# Side-chain changes in a minibinder designed against ribosomal protein uS19

Target, small ribosomal subunit protein uS19: MGRSSKKGPYIDPKLKKKIDELNRTGERRVIRTWARDCTIFPEMVGHTIAVHDGRRHVPIYITEQMVGHKLGEFAPTRTYRGHGKDAERTTRRR

Starting binder: GEEEEKRIEKLMEENPEIAKLAIKMASIYYLYLIKGKEEEGYKELRKEMKKAGVSSKTIEKVIDLMKEYKKNPGITYYQFILRIFMAIFNQ

Structure prediction before any mutation:
Amino acid sequence: MGRSSKKGPYIDPKLKKKIDELNRTGERRVIRTWARDCTIFPEMVGHTIAVHDGRRHVPIYITEQMVGHKLGEFAPTRTYRGHGKDAERTTRRR
Amino acid sequence: GEEEEKRIEKLMEENPEIAKLAIKMASIYYLYLIKGKEEEGYKELRKEMKKAGVSSKTIEKVIDLMKEYKKNPGITYYQFILRIFMAIFNQ
């Protein structure tokens, strides 16, 4: 996540098109995406977006408080929580 | 394991309103967790579940699952969603 502020928001065009279409029709279908780097934008609020975590699409319900975060922040990859930096030390142990 | 997850996934497909609620609760909790504000999150989560008609007993079960998720790094976020779904489904 370390450079989101330098790059500015990224809006995945396919995902935005789908969100705009669903908002227009009022449909709340689950949307699958691989765009982990997509910034959560206000029109997404209230949708359920299934974001790929490397193994499966993990569903995320989008709230107002999530706007500005990246989708991938809410589909954590399989890892040791509290061991992010320690994972490097564990890997070196091999 | 994987057989149990597939079974729960089928139940979620068959019960979309409960699945949606479980996903929502997991998403809200995770946001508070990464902000280090999980204690504030429990109040909001209880309120949201009460609005959705979840019994007080089941609400506290879900809060306990959230505390377990925080404490147990072996529980994946996906498994966390499934556990919340089953707690509400079985209420």

All structures and outcomes described here were predicted by computation and assessed at the binding interface, not measured.

## 1. L31D/K35I

Against uS19, L31D/K35I was predicted to be strongly unfavorable relative to the starting design, which remained the template (the best design so far). Binder Leu31, in helix 2, had packed against target Gln65, Met66 and Phe74, while Lys35 only grazed Gln65. The mutant could not be placed on the target with confidence. A carboxylate beside methionine and phenylalanine is a plausible cause, since it would shed water without gaining a charged partner, but the two changes were not separated.

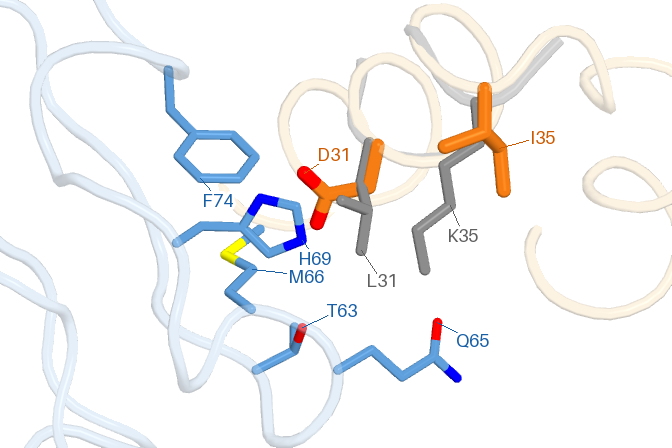
L31D/K35I laid onto the template's pose near target Gln65, Met66, His69 and Phe74, with old side chains gray, new ones orange and target residues blue. Each close-up shows one of several predicted models, with close polar atoms joined by dashes; the text follows the consensus of the predictions, so the two can differ.

## 2. I28E

The binder was changed by I28E, and predicted binding was impaired. Ile28, in helix 2, had made only marginal contact with target Thr63, and the glutamate mutant had no reliable pose. So light a contact hardly explains the loss, although a charge may be poorly accommodated at this edge of the interface. The change was dropped.

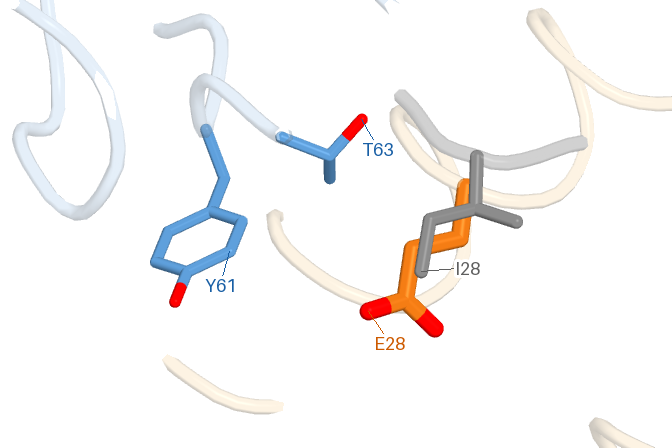
I28E beside target Tyr61 and Thr63.

## 3. S27D

The modelled grip of the S27D mutant on the target loosened sharply. Binder Ser27, in helix 2, had packed against target Tyr61 and hydrogen-bonded to its backbone. With aspartate, no dependable complex emerged. The site probably suits a small hydroxyl group, whereas aspartate is larger, charged and normally unable to donate a hydrogen bond. Serine was kept.

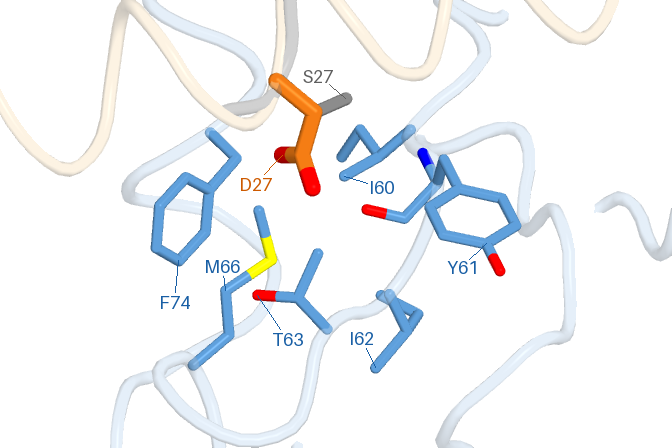
S27D laid onto the template's pose, near target Ile60, Tyr61, Met66 and Phe74.

## 4. L11E

For L11E, the computed verdict was worse than the template. Leu11, in binder helix 1, had no consistent contact with the target, yet the mutant's binding position became uncertain. The contacts do not explain this result; one possibility is that the leucine supports the binder's own fold. The template stood.

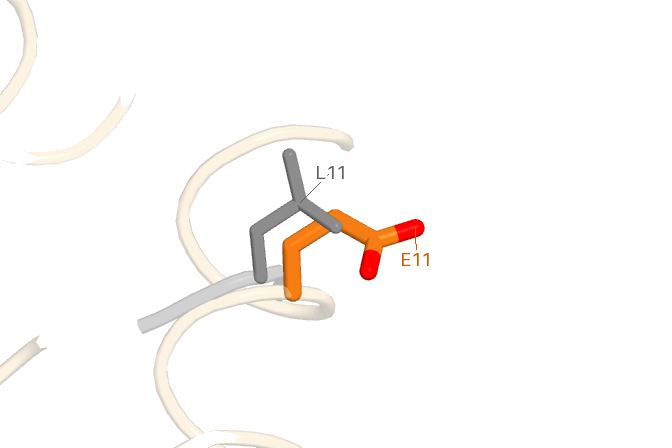
L11E, with no target residue near enough to be shown.

## 5. I23L/Y78D

With I23L/Y78D in the binder, affinity was expected to fall steeply. Ile23, in helix 2, had rested on target Thr48, Pro59, Ile60 and Tyr61, and Tyr78, in helix 5, on target Arg56, Val58 and Pro59. No trustworthy pose was obtained for the mutant. Leucine shifts the branch point of one side chain, and aspartate replaces the broad ring of the other with a short, charged group. Either could have disturbed packing along the target strand, and neither was retained.

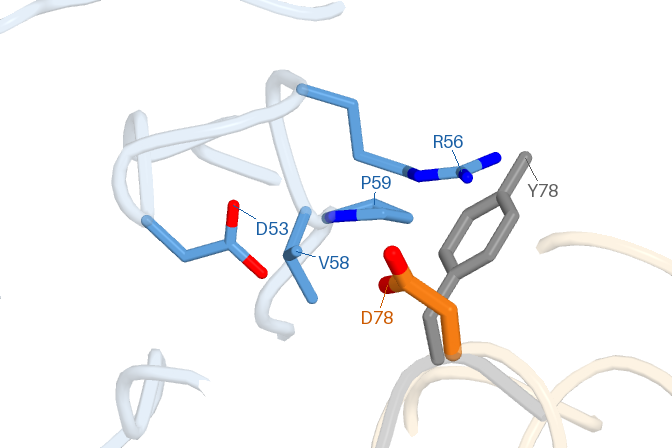
The Y78D change laid onto the template's pose, near target Asp53, Arg56, Val58 and Pro59.

## 6. I23E

I23E was predicted to make a far poorer binder than the template. The isoleucine's packing on target Thr48 and the Pro59 to Tyr61 stretch gave way to an ill-defined complex. Because this change was made alone, it pointed to position 23 itself, where a largely nonpolar surface presumably favors a well-fitted hydrocarbon side chain over a carboxylate. Isoleucine stayed.

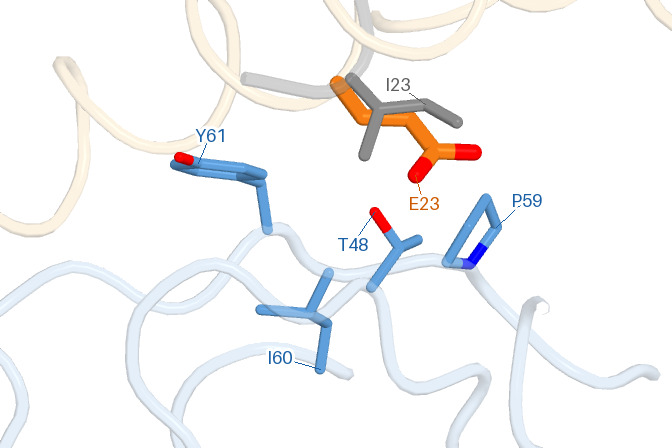
I23E laid onto the template's pose, facing target Thr48, Pro59, Ile60 and Tyr61.

## 7. N72D

N72D had essentially no effect on predicted binding to uS19. Position 72 lies in a binder loop, and neither asparagine nor aspartate engaged the target steadily. The added charge was apparently tolerated because it lay outside the contact surface. The template was unchanged.

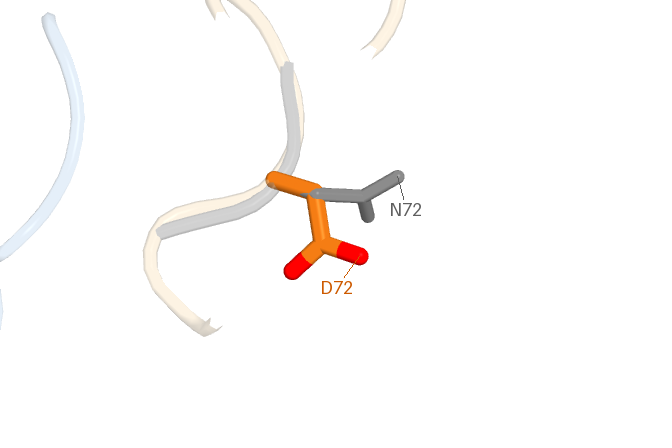
N72D with the template binder laid onto the mutant's pose and no target residue close enough to draw.

## 8. S27L

Changing the binder by S27L severely impaired computed binding. Leucine has no hydroxyl to reproduce the hydrogen bond from Ser27 to the target Tyr61 backbone, and the mutant did not settle into a credible pose. An acidic and a nonpolar replacement had now both scored poorly, suggesting that small size, the hydroxyl or both mattered here. The change was discarded.

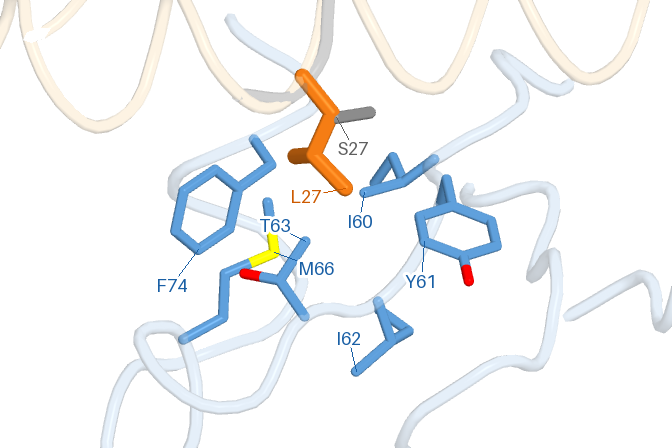
S27L laid onto the template's pose, near target Tyr61, Ile62, Met66 and Phe74.

## 9. I75V

The predicted hold of the I75V mutant on the target neither tightened nor loosened. This binder loop position had no lasting target contact before or after, so removing a methylene group had little to act on. The template kept Ile75.

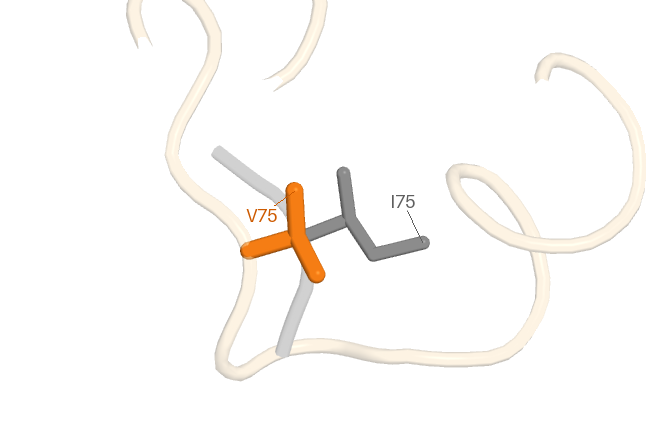
I75V, with no target residue within drawing range.

## 10. Y30R

For Y30R, the computed verdict was far better. Tyr30, in binder helix 2, had packed against target Phe74 and Pro76. Arginine preserved that packing and added a hydrogen bond to the backbone of target Glu73, on which binder Ile34 now also packed. Arginine probably suited the site because its aliphatic stem can lie along nonpolar rings while its guanidinium group reaches a backbone carbonyl. This mutant became the template.

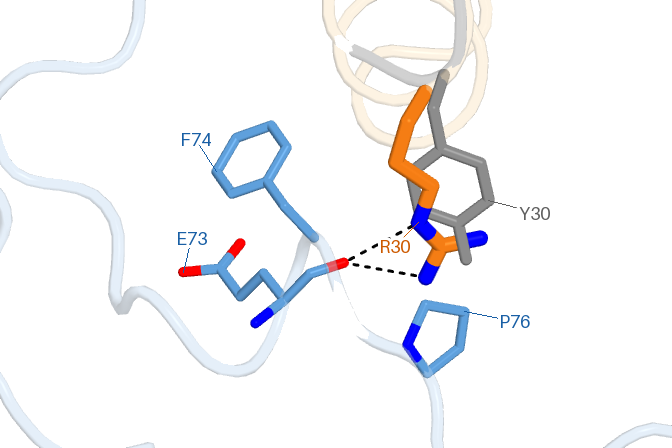
Y30R beside target Glu73, Phe74 and Pro76.

## 11. K24I/K35E

With K24I/K35E added to helix 2 of the binder, affinity was expected to rise. Isoleucine at position 24 packed against target Tyr61, as the lysine had. Lys35 had only brushed target His69, whereas Glu35 formed a hydrogen bond to it.

A nonpolar side chain is a natural partner for a tyrosine ring, and a carboxylate can accept a hydrogen bond from histidine. Both changes also made the binder less positive, which may help against a target rich in lysine and arginine. Their contributions could not be separated, and both were carried into the new template.

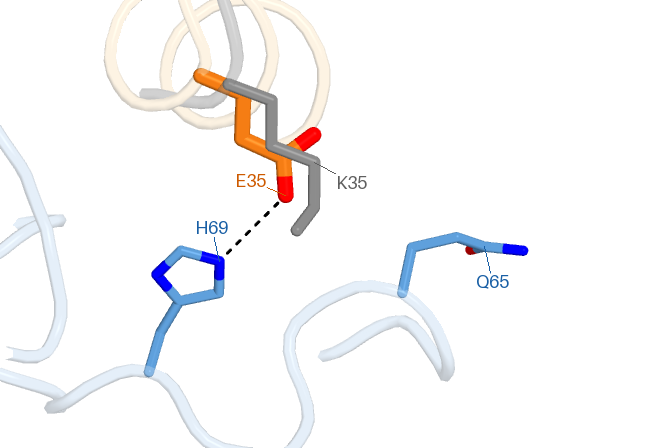
The K35E change beside target Gln65 and His69.

## 12. I88L

I88L was predicted to leave the binder on par with the template. Neither isomer at this helix 5 position made a persistent contact with the target, consistent with a conservative exchange outside the interface. It was not adopted.

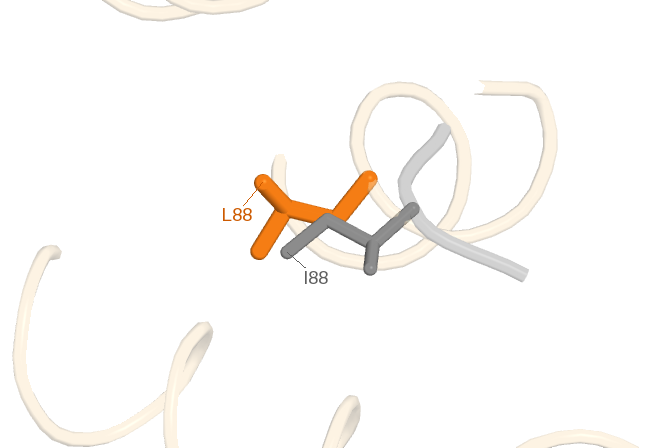
I88L, with no target residue near enough to appear.

## 13. L31Y

Against the target, L31Y was computed to be about neutral. In the current template, binder Leu31 packed on target Gln65, Met66, His69 and Phe74. Tyrosine kept these contacts except the one with His69. The patch therefore seemed to accept an aromatic ring as well as leucine, with no evident reward for the extra bulk. Leu31 was retained.

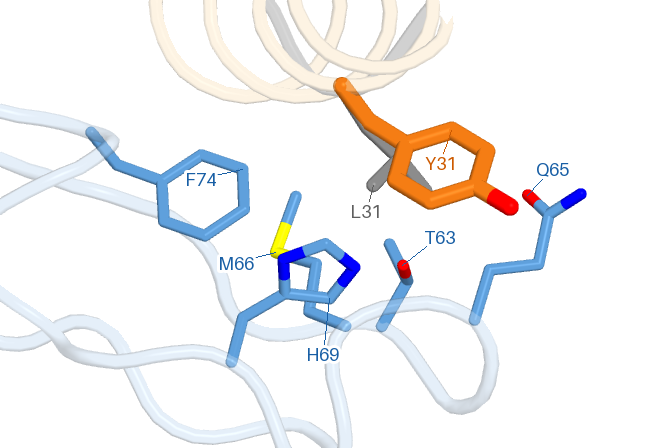
L31Y among target Gln65, Met66, His69 and Phe74.

## 14. Y77M

The binder was changed by Y77M, and predicted binding was enhanced. Tyr77, in helix 5, had packed against target Val58 and Pro76. Methionine kept Val58 but exchanged Pro76 for Ile60, and the neighboring binder Tyr78 regained its contact with target Pro59. A flexible, unbranched side chain may fit between the aliphatic residues of this strand more readily than a rigid ring. Y77M joined the template.

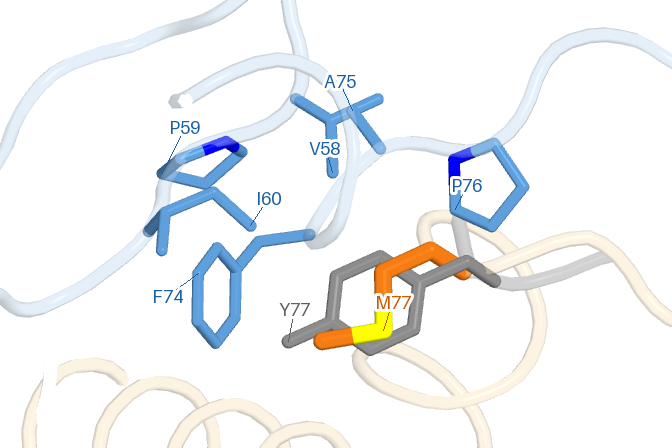
Y77M near target Val58, Pro59, Ile60 and Pro76.

## 15. I24V/I28M

The modelled grip of the I24V/I28M mutant was about as firm as the template's. Binder Val24 still packed on target Tyr61. Ile28, which by now packed against target Thr63, became a methionine that only skimmed Thr63 and Met66. These helix 2 positions appeared to allow some variation among nonpolar side chains, at least in this combination. Neither change was carried forward.

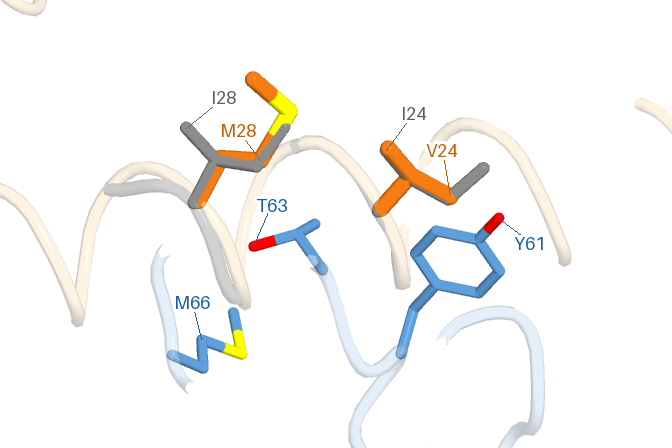
I24V/I28M beside target Tyr61, Thr63 and Met66.

## 16. Y69I

For Y69I, the computed verdict was no real difference. Tyr69, in binder helix 4, had a glancing contact with target Pro76 that isoleucine did not maintain. Elsewhere, binder Lys20 lost its packing on target Tyr61, and Met77 its packing on target Val58 and Ile60. The contacts do not explain why these losses carried no apparent cost. The template was kept.

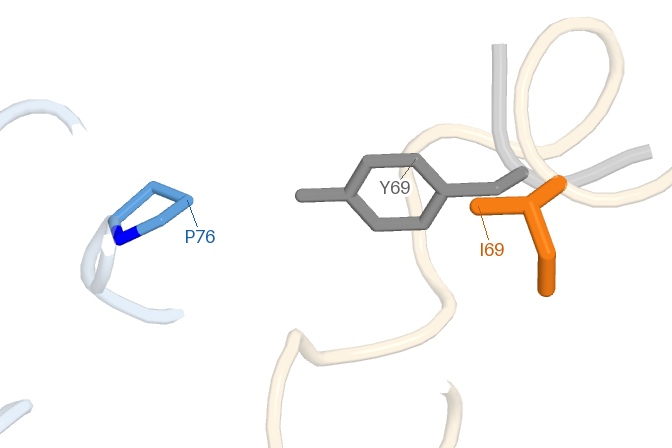
Y69I near target Pro76.

## 17. I23L/L31I

With I23L/L31I in the binder, affinity was expected to drop markedly. Ile23 had packed on target Pro59, Ile60 and Tyr61, and Leu31 on target Gln65, Met66, His69 and Phe74. The mutant's placement on the target was unresolved. Since the swaps preserved size and hydrophobicity, side-chain shape was probably responsible. Both mutants containing I23L had fared badly, but each carried a second change, so the loss could not be assigned to position 23. The template stood.

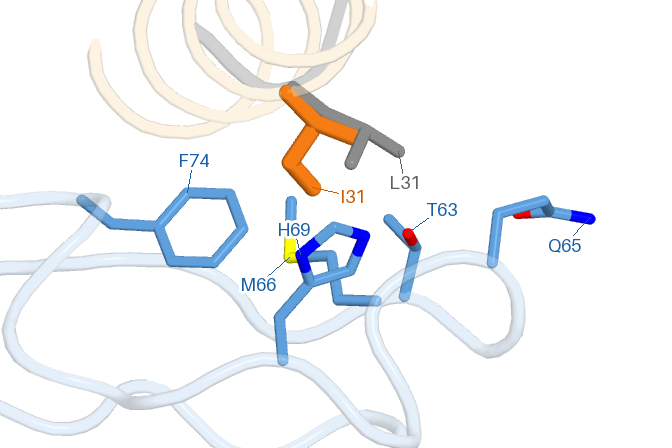
The L31I change laid onto the template's pose, near target Gln65, Met66, His69 and Phe74.

## 18. I23V/S27A

I23V/S27A was predicted to give a much weaker binder than the template, and no convincing complex was found. Valine shortened the side chain that had lain on target Pro59, Ile60 and Tyr61, and alanine removed the hydroxyl that had bonded to the Tyr61 backbone. Both helix 2 changes took atoms away, so crowding was an unlikely cause. Lost packing, the lost hydrogen bond or both could account for the result, and both changes were rejected.

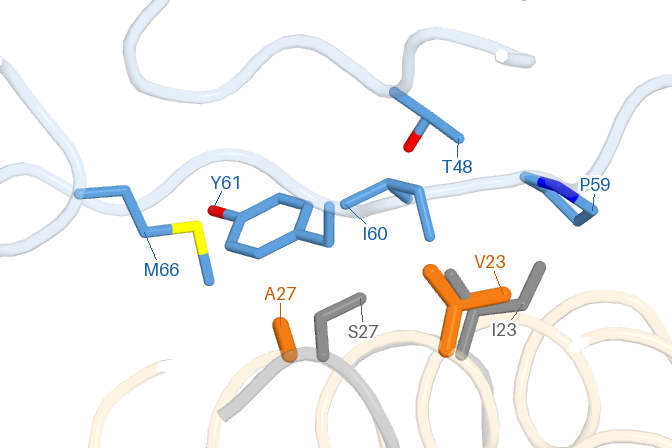
I23V/S27A laid onto the template's pose, near target Thr48, Pro59, Ile60, Tyr61 and Met66.

## 19. L65I/I75L

L65I/I75L had no appreciable effect on predicted binding to uS19. Position 65, in binder helix 4, lacked a stable target contact with either residue. In the loop, Leu75 gained a hydrogen bond through its own backbone to target His83, and binder Thr76 began to pack on target Arg78. These peripheral contacts apparently added little, and the template was left as it was.

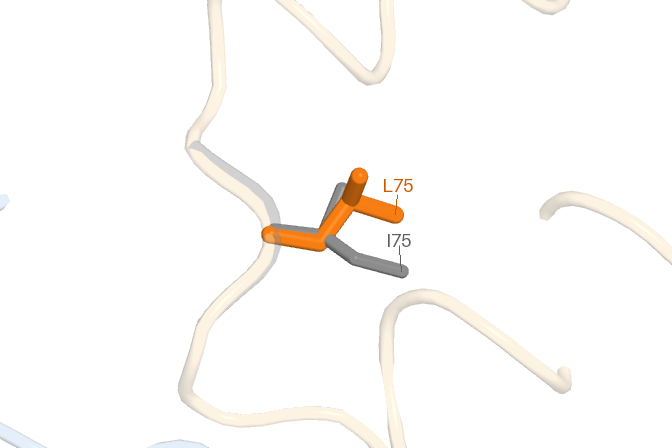
The I75L change, with no target residue drawn.

## The best design and what uS19 favors

The best design was the template established by mutant 14, carrying K24I/Y30R/K35E/Y77M. It had a confidently modelled interface and was predicted to bind far better than the starting design.

Final binder: GEEEEKRIEKLMEENPEIAKLAIIMASIYRLYLIEGKEEEGYKELRKEMKKAGVSSKTIEKVIDLMKEYKKNPGITMYQFILRIFMAIFNQ

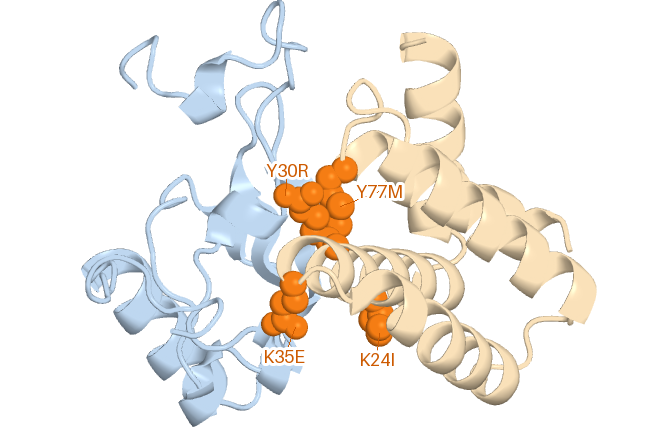
The final complex, with the target pale blue, the binder pale orange and the side chains that differ from the start as orange spheres.

The predictions favored an interface carried mainly by binder helix 2, with Ile23 on the target's Pro59 to Tyr61 strand and Ser27 hydrogen-bonded to the Tyr61 backbone. Every mutant altered at either position fared far worse. Near the target's Glu73 and Phe74, they favored arginine at binder position 30, which combined packing with a backbone hydrogen bond, supported by Ile34. Leucine or tyrosine suited position 31, against target Met66 and Phe74. Binder Ile24 on target Tyr61 and Glu35 on target His69 were favored as a pair.

In helix 5, the predictions preferred methionine to tyrosine at position 77, against target Val58 and Ile60. Binder Tyr78 and Ile81 covered target Pro59, and Glu5 of helix 1 formed a salt bridge with target Arg56, although none of these three was changed on its own.

The predictions argued against acidic residues at binder positions 11, 23, 27 and 28, and against added bulk at 27. Aspartate at 31 or 78, and even conservative replacements of Ile23, were also suspect, though only on evidence from double mutants. Conservative changes outside the main contact surface offered no predicted gain.